Fitting a nanobody to a Crenobacter cavernae methyltransferase-family protein

The binder covers a helix on the target and the loops beside it. The helix offers a nonpolar patch of W77, M80 and L81, bordered by charged D76, R79, E83 and E84, while the loops carry L49, W57, E72 and G73. The target is the methylated-DNA-[protein]-cysteine S-methyltransferase DNA binding domain-containing protein of Crenobacter cavernae.

Target sequence: MTLPNDFTARLAAQLAAVPEGRVVSYGQLSELAGRPRHARHVGQWLKHLPEASGLPWQRVVASDGTIPERGEGRADWQRMLLEEEGVPFKRDGRVDMTLARWIPEG

Starting nanobody, numbered sequentially along the chain: EVQLVESGGGLVQAGGSLRLFCAASGFTFRDVMSAWLRQAPGKRREWVALINREGSASYADSVKDRFTISRDNAKNTVSLQMNSLKPEDTAIYFCARDGGNAGALWGQGTQVTVSS

All structures and outcomes here come from computational predictions of the interface, not from measurements. Each round edits the baseline, the best design so far, and its edits are discarded unless they improve on it.

Round 1. The edit is G to L at position 100, in the binder's CDR3 loop, where the glycine backbone hydrogen-bonds to target W57. What happens to complex formation?

Prediction: It is strongly disfavoured, and no reliable binding arrangement emerges. Leucine may crowd the loop or resist a backbone shape that glycine adopts easily.

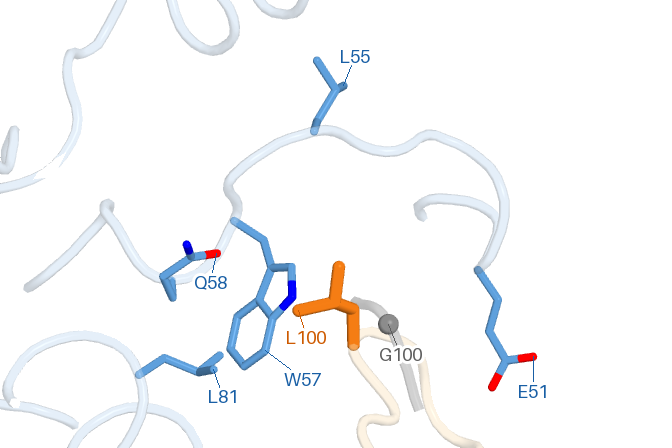
G to L at position 100, overlaid on the baseline pose, with the old residue gray, the new orange, and target residues including E51 and W57 blue. Here and below, any dashes link polar atoms that lie close in one sampled model; only those that persist from model to model count as bonds in the text.

Round 2. The edits are A to I at position 35, S to I at 58, N to Y at 101 and A to Q at 102. On the target, the old residues respectively meet W77 and M80, hydrogen-bond to E84, rest against L49 and W57, and graze R74. Is this an improvement on the baseline?

Prediction: No, a large step backward, with no dependable placement on the target. Added bulk or the loss of serine's hydroxyl could be responsible, but the effects cannot be separated.

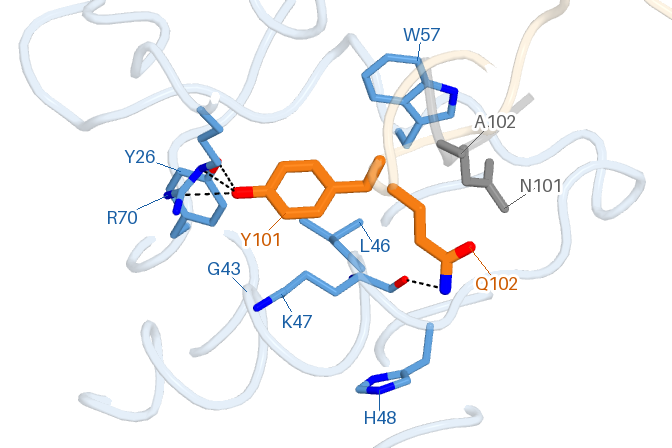
N to Y at position 101 and A to Q at 102, with target residues including K47, W57 and R70.

Round 3. The edits are A to Y at position 35, L to Y at 50, N to Y at 101 and A to L at 102. Binder L50, in CDR2, lies against target M80 and E84, and the others sit as in round 2. Is this a worse binder than the baseline?

Prediction: Yes, it is expected to bind far worse, and its position is uncertain. All four side chains grow, perhaps beyond the room available.

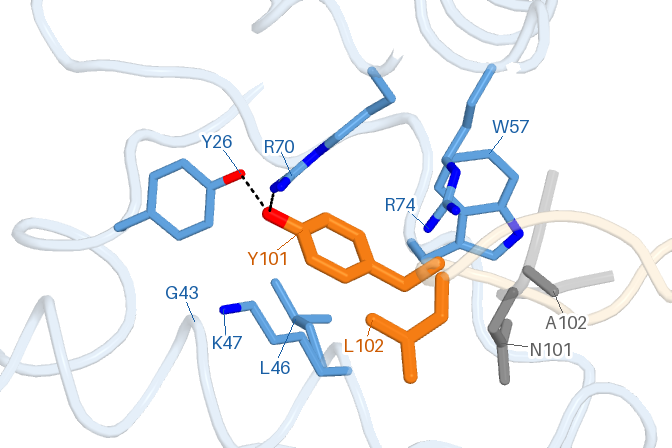
N to Y at position 101 and A to L at 102, with target residues including K47, W57 and R74.

Round 4. The edit is A to L at position 35, in CDR1, where alanine sits against target W77 and M80. Would dropping this variant mean missing a better binder?

Prediction: No, modelled binding declines sharply, leaving no credible complex. Leucine suits a nonpolar patch chemically, so size is the likely problem. The variants with isoleucine and tyrosine here fit that reading.

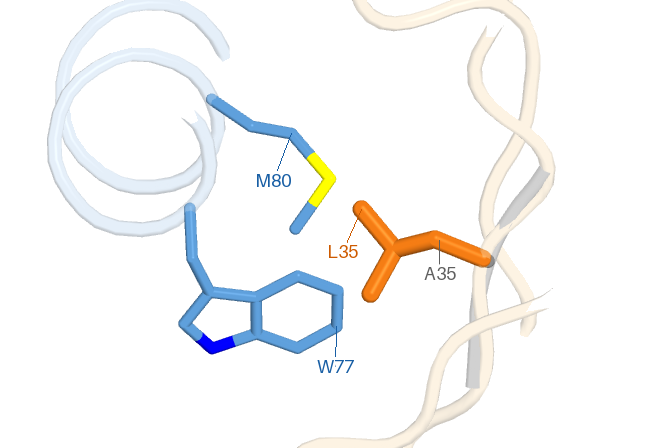
A to L at position 35, overlaid on the baseline pose, with target W77 and M80.

Round 5. The edit is A to G at position 102, in CDR3, where alanine only grazes target R74. How does complex formation respond?

Prediction: It is favoured, and the edit joins the baseline. The glycine lightly brushes target W57 and R74, and binder L37 gains contact with target M80. Binder D98 loses its hydrogen bond to target W77, and binder N101 leaves target W57. These contacts do not clearly explain the gain, though a more flexible loop may settle more easily.

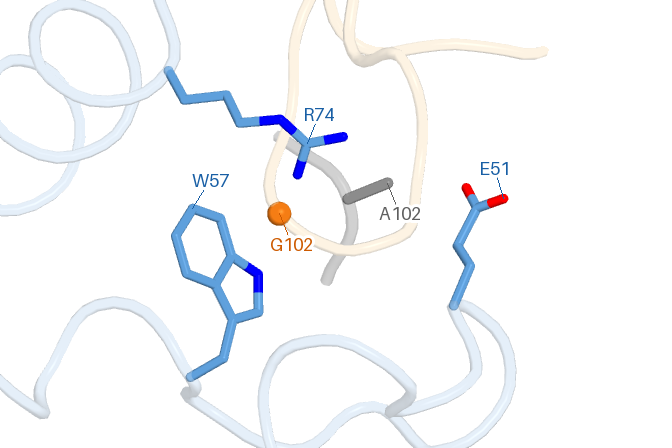
A to G at position 102, with target E51, W57 and R74.

Round 6. The edit is N to L at position 101. This asparagine now hydrogen-bonds to the target backbone at K47 and L49, and rests against L49. Does the variant improve on the baseline?

Prediction: No, a step backward. Leucine touches target L49 and P50 but cannot make the amide's hydrogen bonds, which probably explains the decline. Binder L37 also loses target M80, and binder W47 its hydrogen bond to target E83.

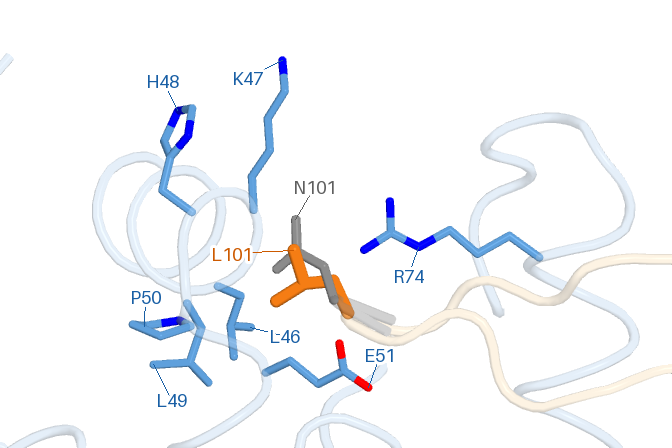
N to L at position 101, with target residues including K47, L49 and P50.

Round 7. The edit is D to W at position 98, in CDR3, where aspartate lies against target W77. Is the binder worse afterwards?

Prediction: Yes, computed binding is far worse, with no trustworthy arrangement of the pair. Two tryptophans can stack, but there is probably too little space for that here.

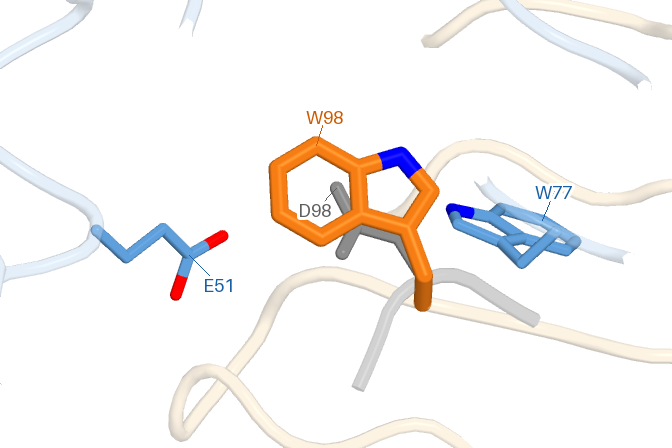
D to W at position 98, overlaid on the baseline pose, with target E51 and W77.

Round 8. The edits are E to G at position 54, D to L at 98, G to L at 99 and N to F at 101. Binder E54 and G99 have no consistent partner, D98 meets target W77, and binder N101 bonds to the target backbone. Would skipping this set forfeit a better binder?

Prediction: No, expected binding falls steeply and the complex is unresolved. A bulkier CDR3 without its amide is a plausible cause, although no single edit can be blamed.

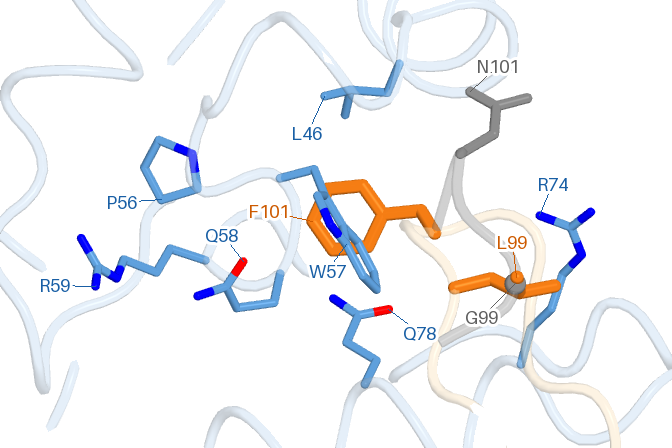
N to F at position 101 and G to L at 99, overlaid on the baseline pose, with target residues including W57 and R74.

Round 9. The edits are L to K at position 50, R to L at 97, D to I at 98 and N to Q at 101. On the target, the old residues respectively contact M80 and E84, brush W77, lie against W77, and bond to the K47 and L49 backbone. What is the effect on complex formation?

Prediction: It is heavily disfavoured, and no convincing fit appears. Possible reasons include a charge beside target M80 and an amide that now reaches too far.

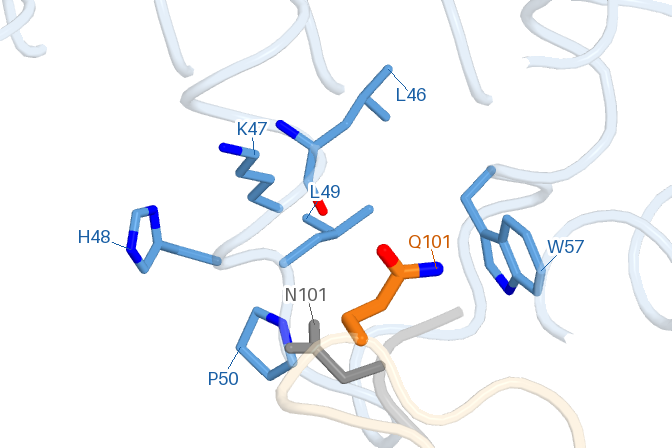
N to Q at position 101, with target residues including K47, L49 and W57.

Round 10. The edits are N to K at position 52, D to G at 98, G to A at 99 and A to V at 104. Binder N52 and G99 lack regular contacts, while D98 and A104 both meet target W77. Is this variant an improvement?

Prediction: Yes, a large one, and all four edits enter the baseline. Binder K52 forms a salt bridge with target E84, and binder A99 meets target E51. Target W77 sits against the new valine, hardly meets the new glycine and loses contact with binder W106. The backbone of binder G100 gains hydrogen bonds to target E51 and W57, and binder N101 reaches target P50. Charge pairing and a better seated CDR3 may both help, but the credit belongs to the set.

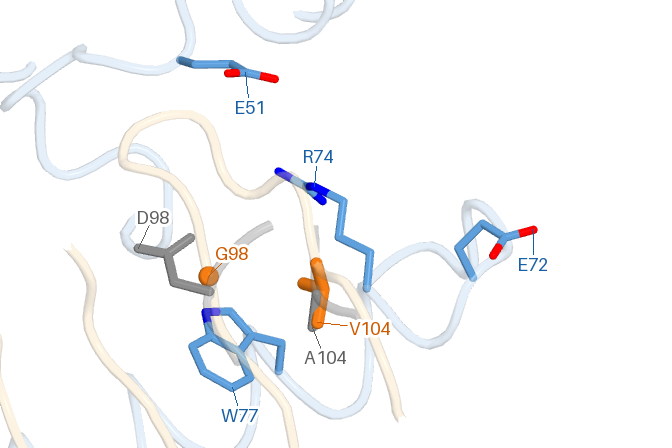
A to V at position 104 and D to G at 98, with target E51, E72, R74 and W77.

Round 11. The edit is S to P at position 34, in CDR1, where serine just brushes target W77. Does this make a worse binder?

Prediction: Yes, predicted binding is weaker. Proline makes no lasting contact, binder A99 and G100 lose their links to target E51, and binder N101 stops resting against target L49. Proline's backbone constraint may shift the neighbouring CDR3.

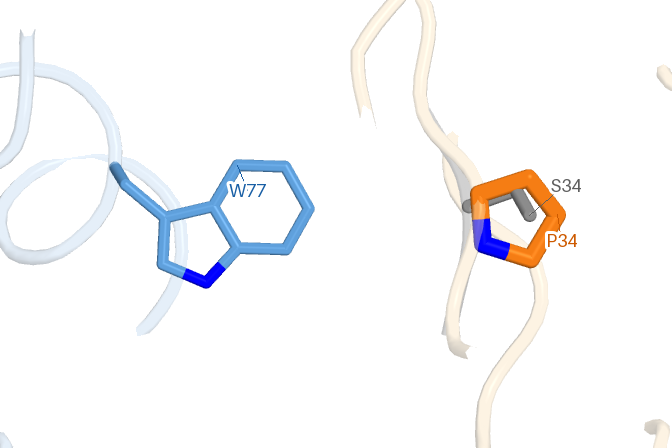
S to P at position 34, with target W77.

Round 12. The edits are L to K at position 50, S to D at 58, G to Y at 98 and G to S at 100. On the target, the old residues respectively touch M80 and E84, bond to E84, graze W77, and bond to E51 and W57. Would leaving this variant out cost a better binder?

Prediction: No, modelled binding drops greatly, without a reliable complex. Aspartate could repel target E84, and replacing the glycines could crowd CDR3.

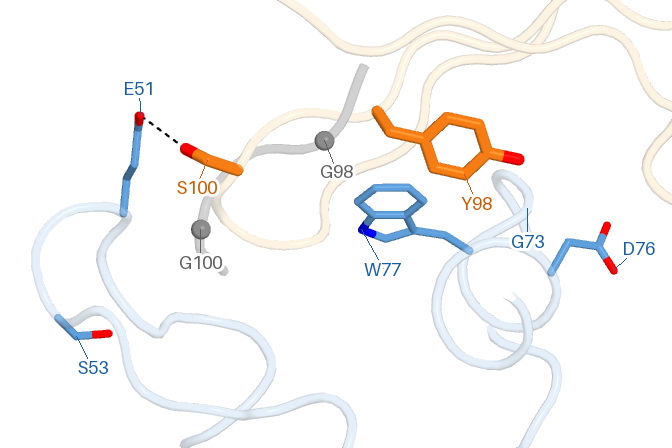
G to S at position 100 and G to Y at 98, with target residues including E51 and W77.

Round 13. The edit is R to P at position 97, near the base of CDR3, where arginine has only marginal contact with target W77. What follows for complex formation?

Prediction: It is strongly disfavoured, and the binder cannot be placed with confidence. Proline removes a backbone hydrogen-bond donor and restricts rotation, so it probably distorts the loop.

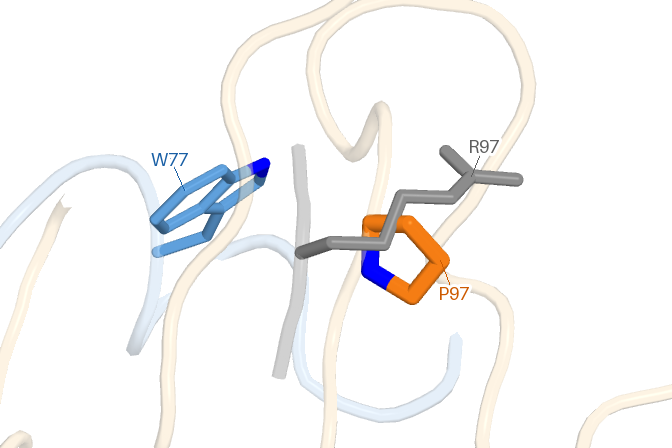
R to P at position 97, with target W77.

Round 14. The edits are L to V at position 50, S to N at 58, R to S at 97 and G to D at 100. The old residues' target partners are, in order, M80 and E84; E84; W77, faintly; and E51 and W57. Is this an advance on the baseline?

Prediction: No, a long step backward. Asparagine keeps the hydrogen bond to target E84, but valine no longer reaches target M80. Aspartate loses both of glycine's backbone bonds, and its neighbours lose contacts with target E51 and L49. Repulsion from E51 may contribute.

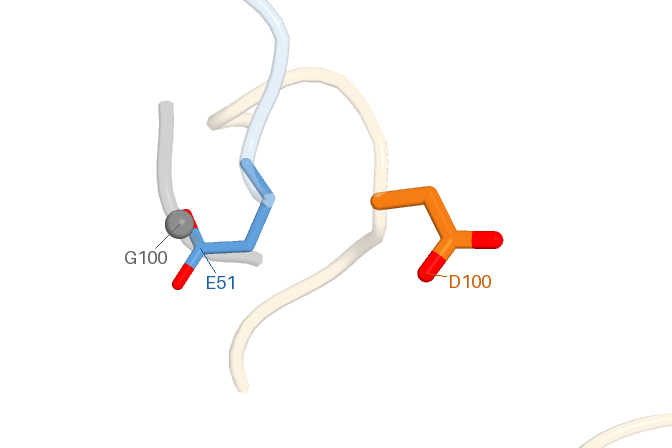
G to D at position 100, with the baseline binder overlaid on the new pose beside target E51.

Round 15. The edit is L to F at position 50, where leucine lies against target M80 and E84. Is the result a worse binder?

Prediction: Yes, it is expected to bind less well. Phenylalanine touches the same residues, so the contacts do not explain the loss. Its rigid ring may simply fit less comfortably.

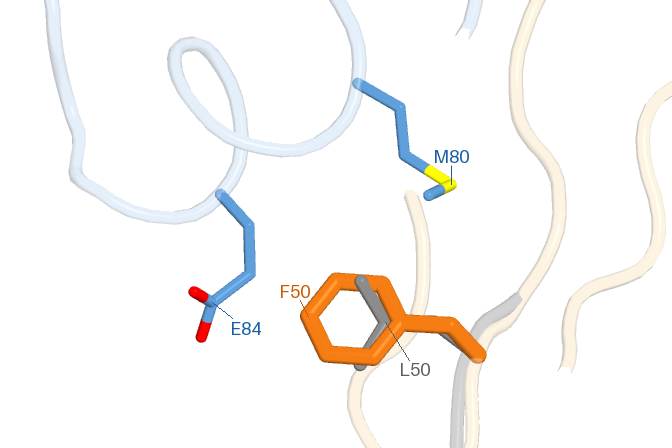
L to F at position 50, with target M80 and E84.

Round 16. The edits are L to Q at position 50, S to L at 58, G to T at 98 and G to N at 102. The old leucine meets target M80 and E84, serine bonds to E84, and the glycines skim target W77, W57 and R74. Would discarding this set mean missing a better binder?

Prediction: No, computed binding declines sharply. Threonine hydrogen-bonds to target E51, and the new asparagine to target L46, W57 and R74. However, glutamine scarcely reaches the helix, position 58 loses its hydrogen bond, binder M33 leaves target L81, and binder A99 and G100 lose their links to target E51. These losses apparently outweigh the new bonds.

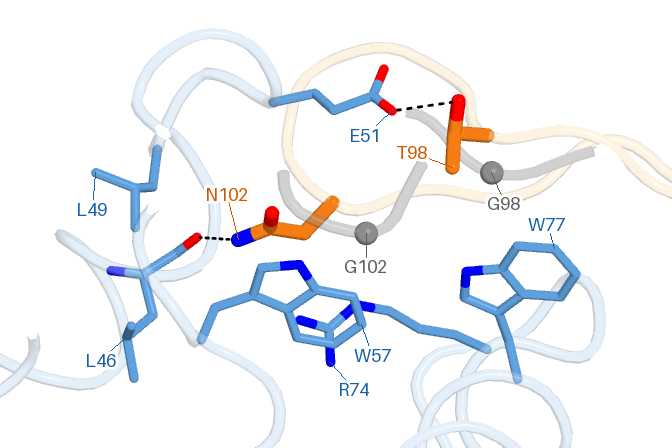
G to N at position 102 and G to T at 98, with target residues including L46, E51, W57 and W77.

Round 17. The edit is N to L at position 101, now on the round 10 baseline. Asparagine bonds to the backbone of target L49 and lies against L49, P50 and E51. Is leucine an improvement in this setting?

Prediction: No, a step backward. Leucine keeps only target P50, and binder A99 leaves target E51. Binder G100 trades its bonds to target W57 and the E51 backbone for a different bond to E51. As in round 6, the amide seems to anchor the loop.

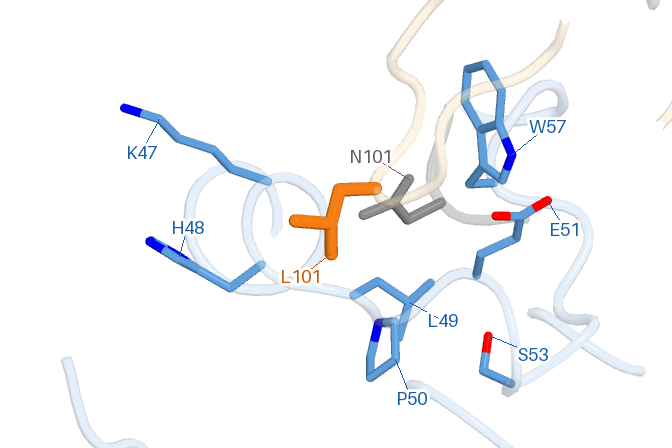
N to L at position 101, with target residues including L49, P50 and E51.

Round 18. The edits are A to K at position 96, G to N at 100, N to K at 101 and G to I at 102. On the target, the old residues respectively sit against W77, bond to E51 and W57, bond to L49, and brush W57 and R74. Does this variant surpass the baseline?

Prediction: No, it falls far behind, with no dependable complex. Lysine may crowd target W77 while the other edits disturb the loop's hydrogen bonds.

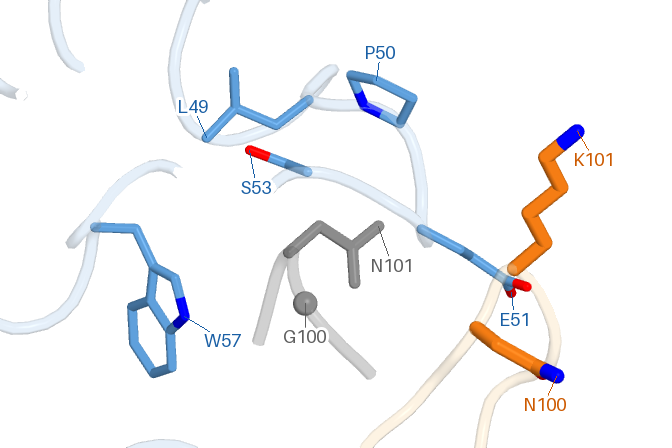
N to K at position 101 and G to N at 100, overlaid on the baseline pose, with target residues including L49, E51 and W57.

The best design is the round 10 baseline, predicted to bind far better than the start. It carries N to K at position 52, D to G at 98, G to A at 99, A to G at 102 and A to V at 104.

Final sequence: EVQLVESGGGLVQAGGSLRLFCAASGFTFRDVMSAWLRQAPGKRREWVALIKREGSASYADSVKDRFTISRDNAKNTVSLQMNSLKPEDTAIYFCARGAGNGGVLWGQGTQVTVSS

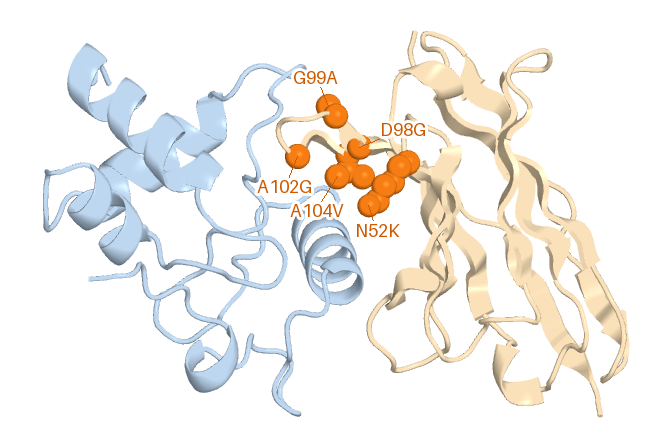
The final complex, with the target pale blue, the binder pale orange and the changed side chains as orange spheres.

The predictions favour a close nonpolar fit over target W77, M80 and L81, supplied by binder M33, A35, L37, L50, A96 and V104, with position 35 kept small and leucine at 50. The acidic rim suits positive or hydrogen-bonding partners: binder R45 for target D76, binder W47 for target E83, and binder K52 and S58 for target E84.

In CDR3, they favour small residues at 98, 99 and 102, glycine at 100 for its backbone bonds, and asparagine at 101 to hold the target backbone. They disfavour bulk at binder positions 35, 98 and 100, an aromatic ring at 50, leucine at 101, and proline at 34 or 97.